# Point mutations in a minibinder directed at a DUF4440 domain protein

The target was a DUF4440 domain-containing protein from Gammaproteobacteria. Its site combined a helical patch around F17, a helix and loop running from E51 to W59, and neighbouring strands. The starting design, a 92-residue minibinder, met this surface with its first and third helices and both terminal loops.

Target sequence: MSTENQIIELEKSLLTFDVRHSEAELRKRIAPNFKEIGASGAYFGLENILERLPTEQTWSAIVQDFEFTQHSEEICQLVFRVFIKGSDTDEGTYSLRSSLWQMFDGEWKVIFHQGTKVEPFKLAP

Starting design: QVFNVATRAQKKILLKNQRRHLLKLAKKYGPDSDEGKAAKKMAKKIAKVLEAADEVEDEGEEEINKIMDAASQEAWKLISKLRGLGMPPADV

The predicted pose of the binder on its target:
Amino acid sequence: MSTENQIIELEKSLLTFDVRHSEAELRKRIAPNFKEIGASGAYFGLENILERLPTEQTWSAIVQDFEFTQHSEEICQLVFRVFIKGSDTDEGTYSLRSSLWQMFDGEWKVIFHQGTKVEPFKLAP
Amino acid sequence: QVFNVATRAQKKILLKNQRRHLLKLAKKYGPDSDEGKAAKKMAKKIAKVLEAADEVEDEGEEEINKIMDAASQEAWKLISKLRGLGMPPADV
């Protein structure tokens, strides 16, 4: 599996129910020094994620248009589009996302994520 | 690809996580506070829902799923209120 595909699959896994609702799975993927600027404007790290995500109500998302950059042997970046919807009657939220992934002792962990709300874009089938 | 849609087994996991967190909040606020009492009451409600879910056969699956969804939504609203968390699905 290419590094690009490996990082994309790791990013996608953070959107899955099993990962988001498990502290152990989150700790495997998220670095201790992780920071996020959320699409909501919230600024937080790993401790807040571990407290919040396991109790979070479900939602649905479409993830698309991944752009991969490998900056070094140990640093990768993804930029991608996310549409998130809480219910069938919700119009949803469109965002651009950026993530930095770093190698720690043979394991890739995300060290930074930022989401920015944007105007609607065409959803992938 | 559509993500974060829960199966019945996953709905149980969510409820268990929420109950554990509500018990932490109840302890944090203390037994005499309105917040602590509310968290404890919701934790007890979740426990009853989980017990009922363990007893339901295939014919009751749709009804128990609705009950679990209602409980988890109620729990999430209370947790968000007590922690000062927003409820934006867009973060992480």
């Amino acid at each position: 599996m290419s590094t690009e595909n490996q990082i994309i699959e790791l990013e996608k896994s953070l959107l899955t129910f099993d990962v988001r609702h498990s502290e152990a799975e989150l700790r495997k993927r998220i670095a201790p020094n992780f920071k996020e600027i959320g699409a909501s404007g919230a600024y937080f790290g790993l401790e807040n994620i571990l407290e919040r995500l396991p109790t979070e109500q479900t939602w649905s998302a479409i993830v698309q248009d991944f752009e991969f950059t490998q900056h070094s042997e140990e640093i990768c970046q993804l930029v991608f589009r996310v549409f998130i919807k809480g219910s069938d009657t919700d119009e949803g939220t469109y965002s651009l996302r950026s993530s930095l992934w770093q190698m720690f002792d043979g394991e890739w962990k995300v060290i930074f994520h930022q989401g920015t709300k944007v105007e609607p874009f065409k959803l992938a089938p | 690809q559509v993500f974060n849609v829960a199966t019945r087994a996953q709905k149980k996991i969510l409820l268990k996580n929420q109950r554990r967190h509500l018990l932490k909040l109840a302890k944090k606020y203390g037994p005499d506070s309105d917040e602590g009492k509310a968290a404890k009451k919701m934790a007890k409600k979740i426990a009853k829902v989980l017990e009922a879910a363990d007893e339901v056969e295939d014919e009751g699956e749709e009804e128990i799923n609705k009950i679990m969804d209602a409980a988890s939504q109620e729990a999430w609203k209370l947790i968000s209120k007590l922690r000062g968390l927003g409820m934006p699905p867009a973060d992480v």

Nothing here was measured, as both the structures and the binding outcomes drawn from them were computed. Each step made one mutation in the current lead, the best design up to that point.

## 1. V92->N

Relative to the starting design, V92->N made the binder a better predicted binder of the target. At the C-terminus, valine had rested against target E36, F44 and I49. Asparagine gave up F44 and I49 but hydrogen-bonded to E36 and H113, while its backbone exchanged target R20 for R52 as a partner. An amide probably suited these polar neighbours better than a hydrocarbon did. This variant became the current lead.

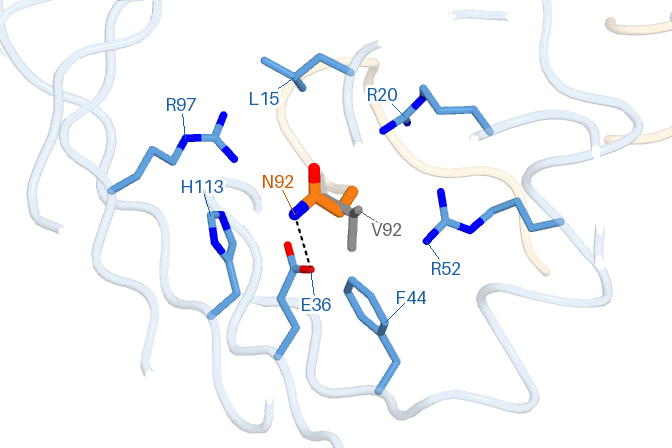
V92->N is shown near target E36, F44, R52 and H113, with the old side chain in gray, the new one in orange and target residues in blue. The close-ups each come from a single predicted structure, whose polar contacts are dashed; the discussion ignores those that don't recur across predictions.

## 2. Q10->A

For the Q10->A variant, the predicted affinity declined sharply. In helix 1, glutamine had lain against target F17 and hydrogen-bonded to D18. Alanine is too short and nonpolar to reproduce that pairing, but the variant could not be placed reliably on the target, so its contacts remained unknown. Q10 was retained.

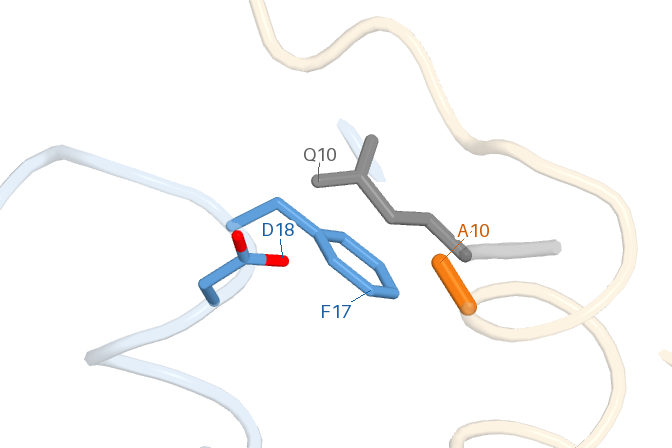
Q10->A is shown with target F17 and D18.

## 3. I79->L

With I79->L installed, the design was predicted to be a far superior binder. Both isomers touched target T55 from helix 3, so the position's own contacts did not explain the gain. One turn away, however, binder R83 acquired a salt bridge to target E51 and contact with T55. Moving the side-chain branch may have let that arginine settle into place. The variant, which also carried N92, became the current lead.

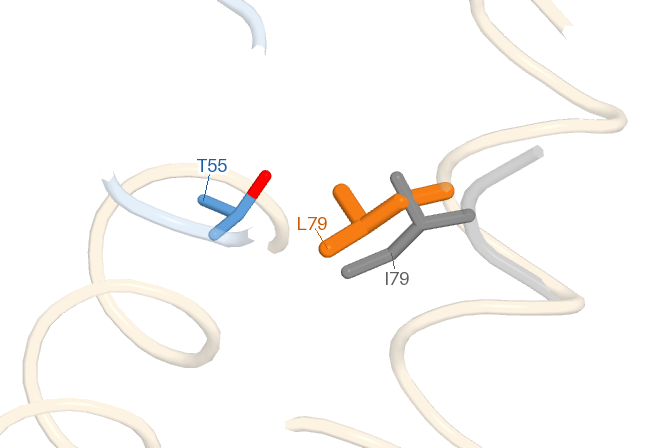
I79->L is shown beside target T55.

## 4. R83->H

Against the target, the R83->H variant was predicted to perform far worse than the current lead. From helix 3, arginine had lain along target E51 and T55, forming a salt bridge with E51 and hydrogen bonds to the E51 backbone and to T55. Histidine only grazed E51, probably because it is shorter and mostly uncharged. The mutation was discarded.

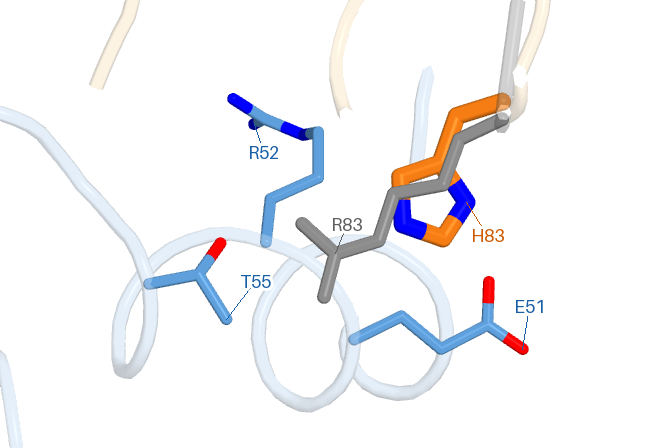
R83->H is shown with target E51, R52 and T55.

## 5. S72->A

Relative to the current lead, S72->A gave an equivalent binder in the prediction. Removing this helix 3 hydroxyl eliminated a hydrogen bond to target Q57 and left no persistent contact at the position. Binder R83 also stopped resting against target T55. Neither interaction appeared essential, but with no gain the lead kept S72.

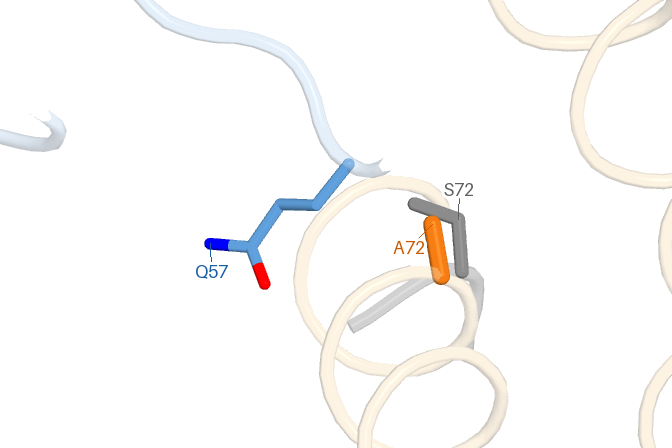
S72->A is shown beside target Q57.

## 6. Q10->P

For the Q10->P variant, the computed affinity declined. Proline preserved contact with target F17 but could not hydrogen-bond to D18, and it may also have strained helix 1. Elsewhere, binder K24 gained a salt bridge to target E51, while binder R83 lost its packing against T55. Touching F17 was apparently not enough at this position, and the mutation was dropped.

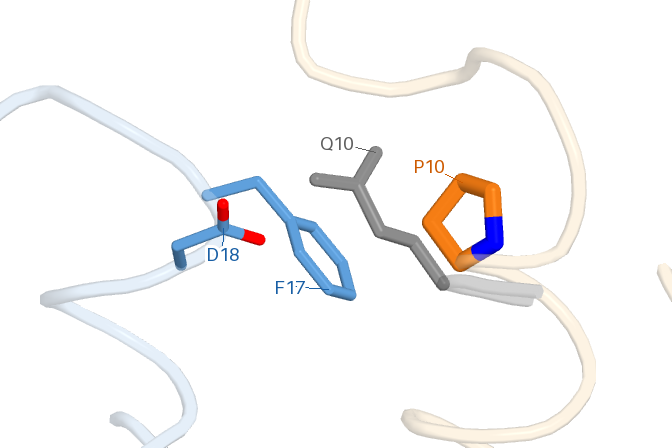
Q10->P is shown with target F17 and D18.

## 7. K11->R

With K11->R installed, the design was expected to be an equivalent binder. Neither side chain made lasting contact with the target from this helix 1 position. The exchange preserved the positive charge and presumably left the interface undisturbed, and the lead was unchanged.

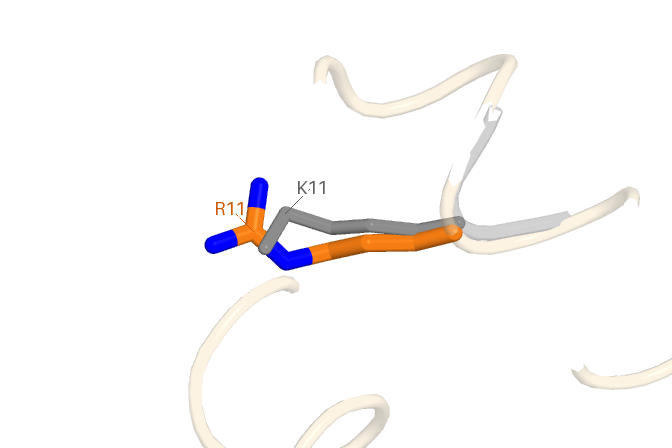
K11->R is shown with no target residue near enough to draw.

## 8. R83->K

The R83->K variant performed far worse than the current lead in the modelling. Lysine kept the salt bridge to target E51 and the hydrogen bond to its backbone, but lost the packing against E51 and all contact with T55. Charge alone therefore seemed insufficient. Arginine's broad guanidinium group can donate hydrogen bonds in several directions, which probably let it hold both target residues together. R83 stayed.

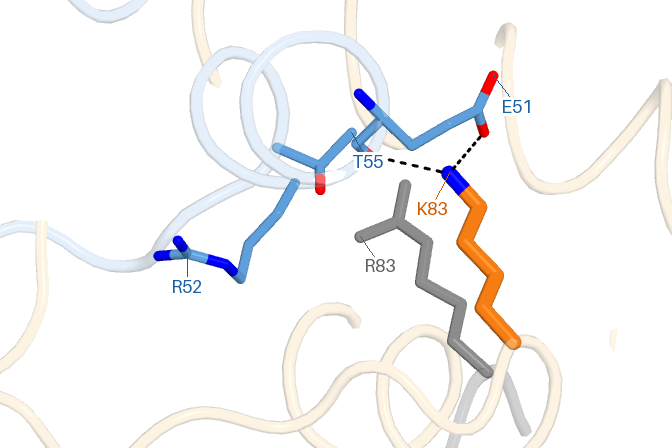
R83->K is shown with target E51, R52 and T55.

## 9. D69->E

Relative to the current lead, D69->E left the design an equivalent predicted binder. Aspartate in helix 3 had only brushed target Q57, whereas the longer glutamate hydrogen-bonded to it, and binder Q73 also settled against Q57. Meanwhile, binder N4 lost its packing against target W59, as did binder R83 against T55. The changes may have cancelled out, or bonds to Q57 may have been worth little. The mutation was not adopted.

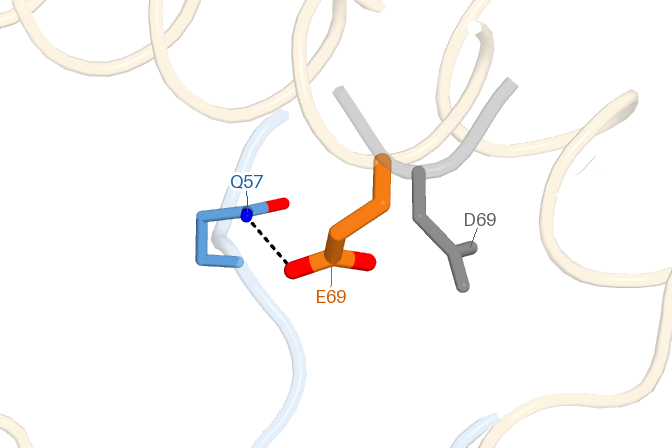
D69->E is shown beside target Q57.

## 10. R83->Q

For the R83->Q variant, the predicted affinity fell steeply. Neutral glutamine made only marginal contact with target E51, giving up arginine's salt bridge and hydrogen bonds, and binder S72 lost its bond to target Q57. Together with histidine and lysine, this suggested that the position needed arginine's combination of reach, charge and hydrogen bonding. The lead kept R83.

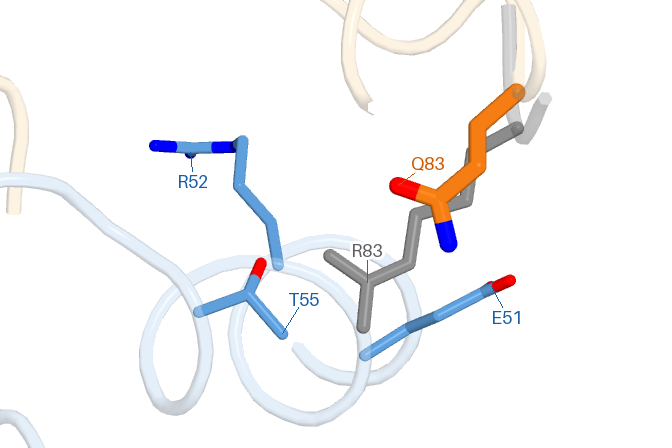
R83->Q is shown with target E51, R52 and T55.

## 11. L14->A

With L14->A installed, the design was modelled as an inferior binder. Leucine in helix 1 had spanned target F17 and T55, while alanine scarcely reached F17 and T58. Binder A6 also lost F17, binder F3 lost target L15, and binder N17 lost its hydrogen bond to the backbone of target H21. New contacts from binder N4, D69 and S72 did not compensate. Leucine's nonpolar bulk probably helped seat the helix, and it was retained.

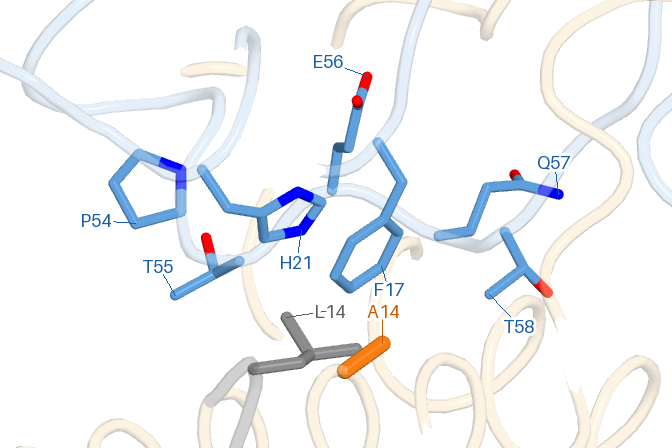
L14->A is shown among target residues including F17, T55 and T58.

## 12. N4->F

Against the target, the N4->F variant was predicted to perform on par with the current lead. In the N-terminal loop, asparagine had touched target W59, whereas phenylalanine lay against F17 and T58. The adjacent binder F3 lost its contacts with target K12, L15 and V63. The loop seemed to trade one set of packing interactions for another, and the lead remained as it was.

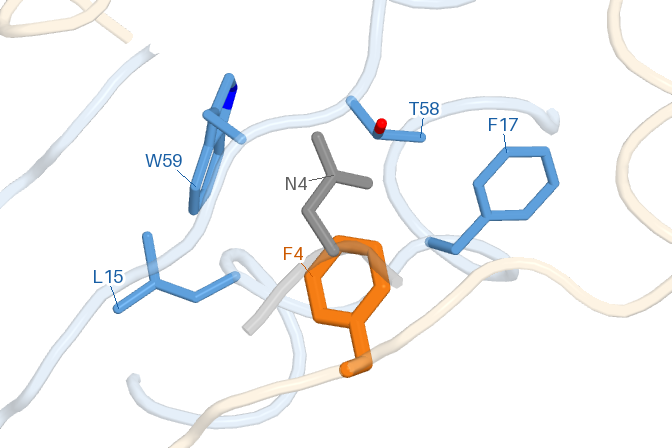
N4->F is shown with target L15, F17, T58 and W59, with the old binder superimposed on the new pose.

## 13. S72->Y

Relative to the current lead, S72->Y made a poorer predicted binder. In place of serine's hydrogen bond to target Q57, tyrosine lay against E56 and Q57 and bonded to the Q57 backbone. Binder Q1 and L14 also gained contacts, but binder F3 lost target K12 and V63 and its backbone pairing with A61. Since alanine had been tolerated here, the likely problem was bulk that shifted the binder on the target. The mutation was rejected.

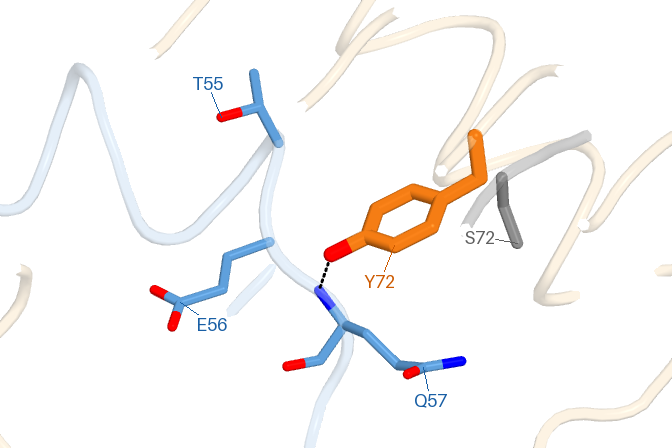
S72->Y is shown with target T55, E56 and Q57.

## 14. Q10->F

For the Q10->F variant, the modelled affinity declined. Phenylalanine touched both target F17 and D18 but could not replace glutamine's hydrogen bond to D18. Binder A6 lost contact with F17, and binder R83 its packing against target T55. None of the replacements tried here could donate a side-chain hydrogen bond, which pointed to the glutamine amide as the important feature. Q10 stayed.

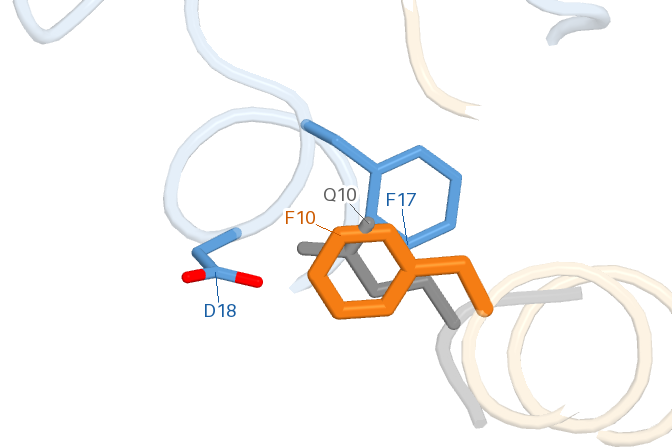
Q10->F is shown with target F17 and D18.

## 15. Q73->N

With Q73->N installed, the design was predicted to be an equivalent binder. Glutamine in helix 3 had been only lightly in contact with target Q57, whereas asparagine rested against it and formed a hydrogen bond. Binder L14 also reached Q57, while binder F3 lost target K12. As in step 9, added contact with Q57 brought no net benefit, and the lead did not change.

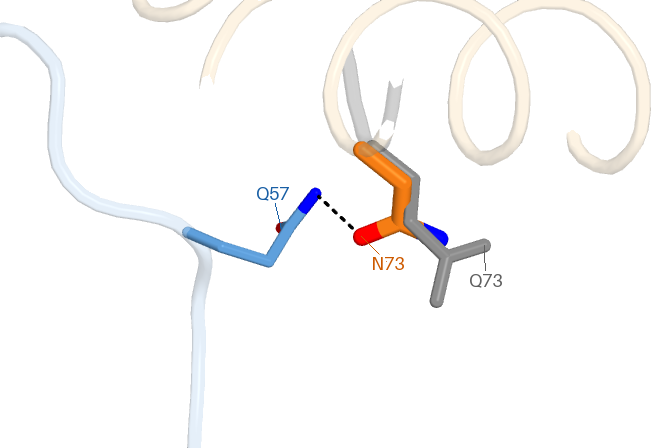
Q73->N is shown beside target Q57.

## 16. L14->H

The L14->H variant was computed to perform far worse than the current lead. Histidine kept leucine's contacts with target F17 and T55, added E56 and T58, and hydrogen-bonded to target H21 and the E56 backbone. However, binder Q10 lost its bond to target D18, and binder N17 lost both its packing against target P54 and its bond to the target H21 backbone. The polar ring apparently made its own contacts at the expense of more valuable neighbouring ones. The lead kept L14.

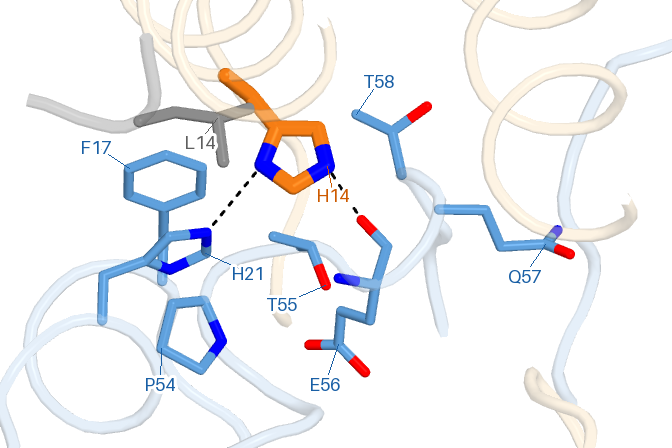
L14->H is shown among target residues including F17, H21, T55, E56 and T58.

## 17. W76->Q

Relative to the current lead, W76->Q produced an equivalent predicted binder. Tryptophan in helix 3 had covered target R52, T55, E56 and Q57, while glutamine touched E56 and bonded to the Q57 backbone. Binder L14 and D69 gained contacts with this target loop, whereas binder N4 and R83 lost packing against W59 and T55, respectively. The large ring thus seemed replaceable, perhaps because its neighbours compensated. With no improvement, W76 remained.

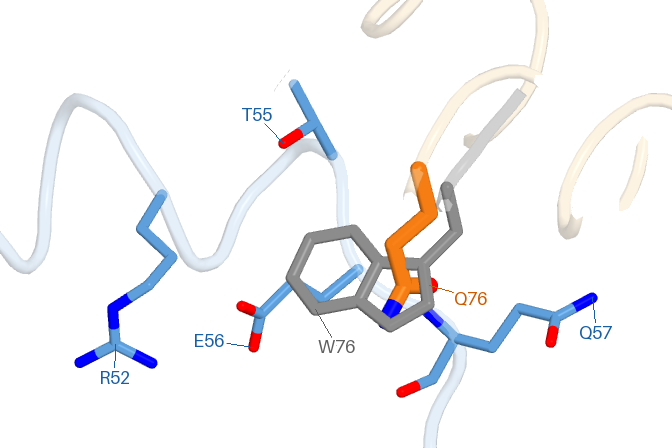
W76->Q is shown with target R52, T55, E56 and Q57.

## 18. V5->I

For the V5->I variant, the predicted affinity held steady. Neither residue engaged the target consistently from this position in the N-terminal loop, so the added carbon presumably had nothing to act on. The mutation was not kept.

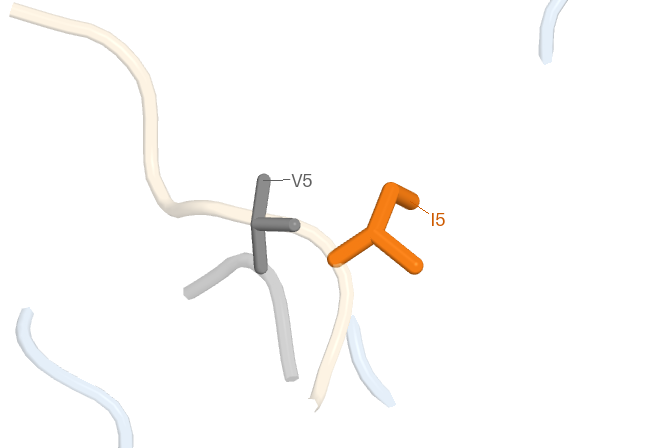
V5->I is shown with no target residue within drawing range.

## 19. N17->D

With N17->D installed, the design was expected to be an inferior binder. Asparagine in helix 1 had rested on target P54 and hydrogen-bonded to the backbones of target H21 and P54. Aspartate only skimmed P54 and T55, probably because a carboxylate cannot donate hydrogen bonds to backbone carbonyls. Binder H21 also lost contact with target E51, binder R83 its salt bridge to E51, and binder S72 its bond to target Q57. N17 was retained.

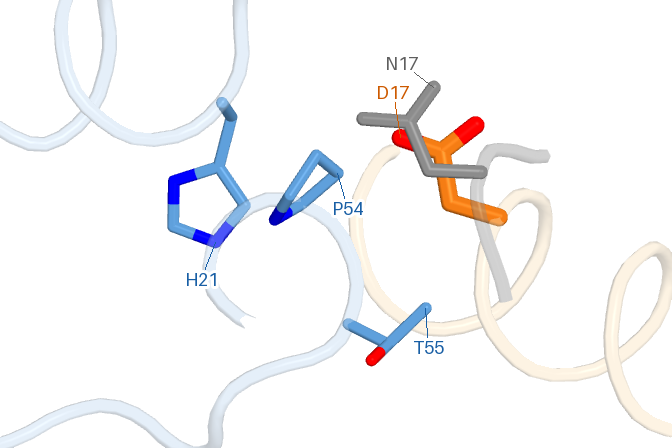
N17->D is shown with target H21, P54 and T55.

## The final design and the target's preferences

The best design overall arose in step 3 and combined V92->N with I79->L. It was predicted to bind far better than the starting design, and its interface was modelled with confidence.

Final design: QVFNVATRAQKKILLKNQRRHLLKLAKKYGPDSDEGKAAKKMAKKIAKVLEAADEVEDEGEEEINKIMDAASQEAWKLLSKLRGLGMPPADN

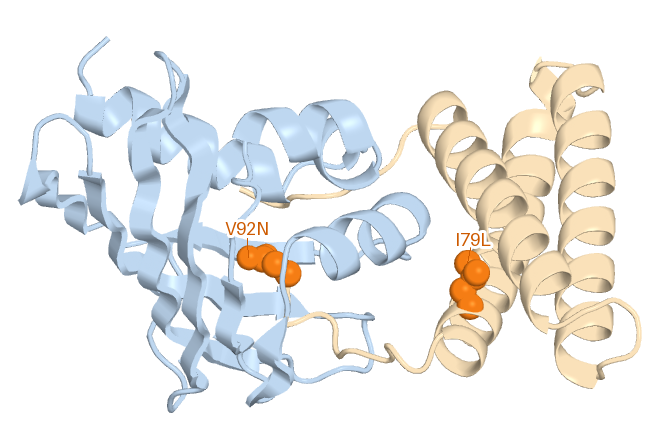
The final complex is shown with the target in pale blue, the binder in pale orange and the side chains that differ from the start as orange spheres.

In helix 3, the predictions favored arginine at binder position 83, engaging target E51 and T55 together, with leucine rather than isoleucine one turn away at 79. In helix 1, they favored glutamine at 10 to bond to target D18, nonpolar leucine at 14 across target F17 and T55, and asparagine at 17 to bond to the backbones of target H21 and P54. At the C-terminus, they preferred asparagine to valine beside target E36 and H113.

Binder positions 4, 5, 11, 69, 73 and 76 each tolerated the one substitution tried, and position 72 accepted alanine. Added contact with target Q57 brought no predicted gain. The changes to avoid were replacing R83, even with lysine, removing the amide at 10 or 17, putting a small or polar residue at 14, and placing a bulky ring at 72. Overall, the predictions favored preserving the hydrogen bonds and packing around target F17, D18 and E51 to T55 over adding contacts that disturbed them.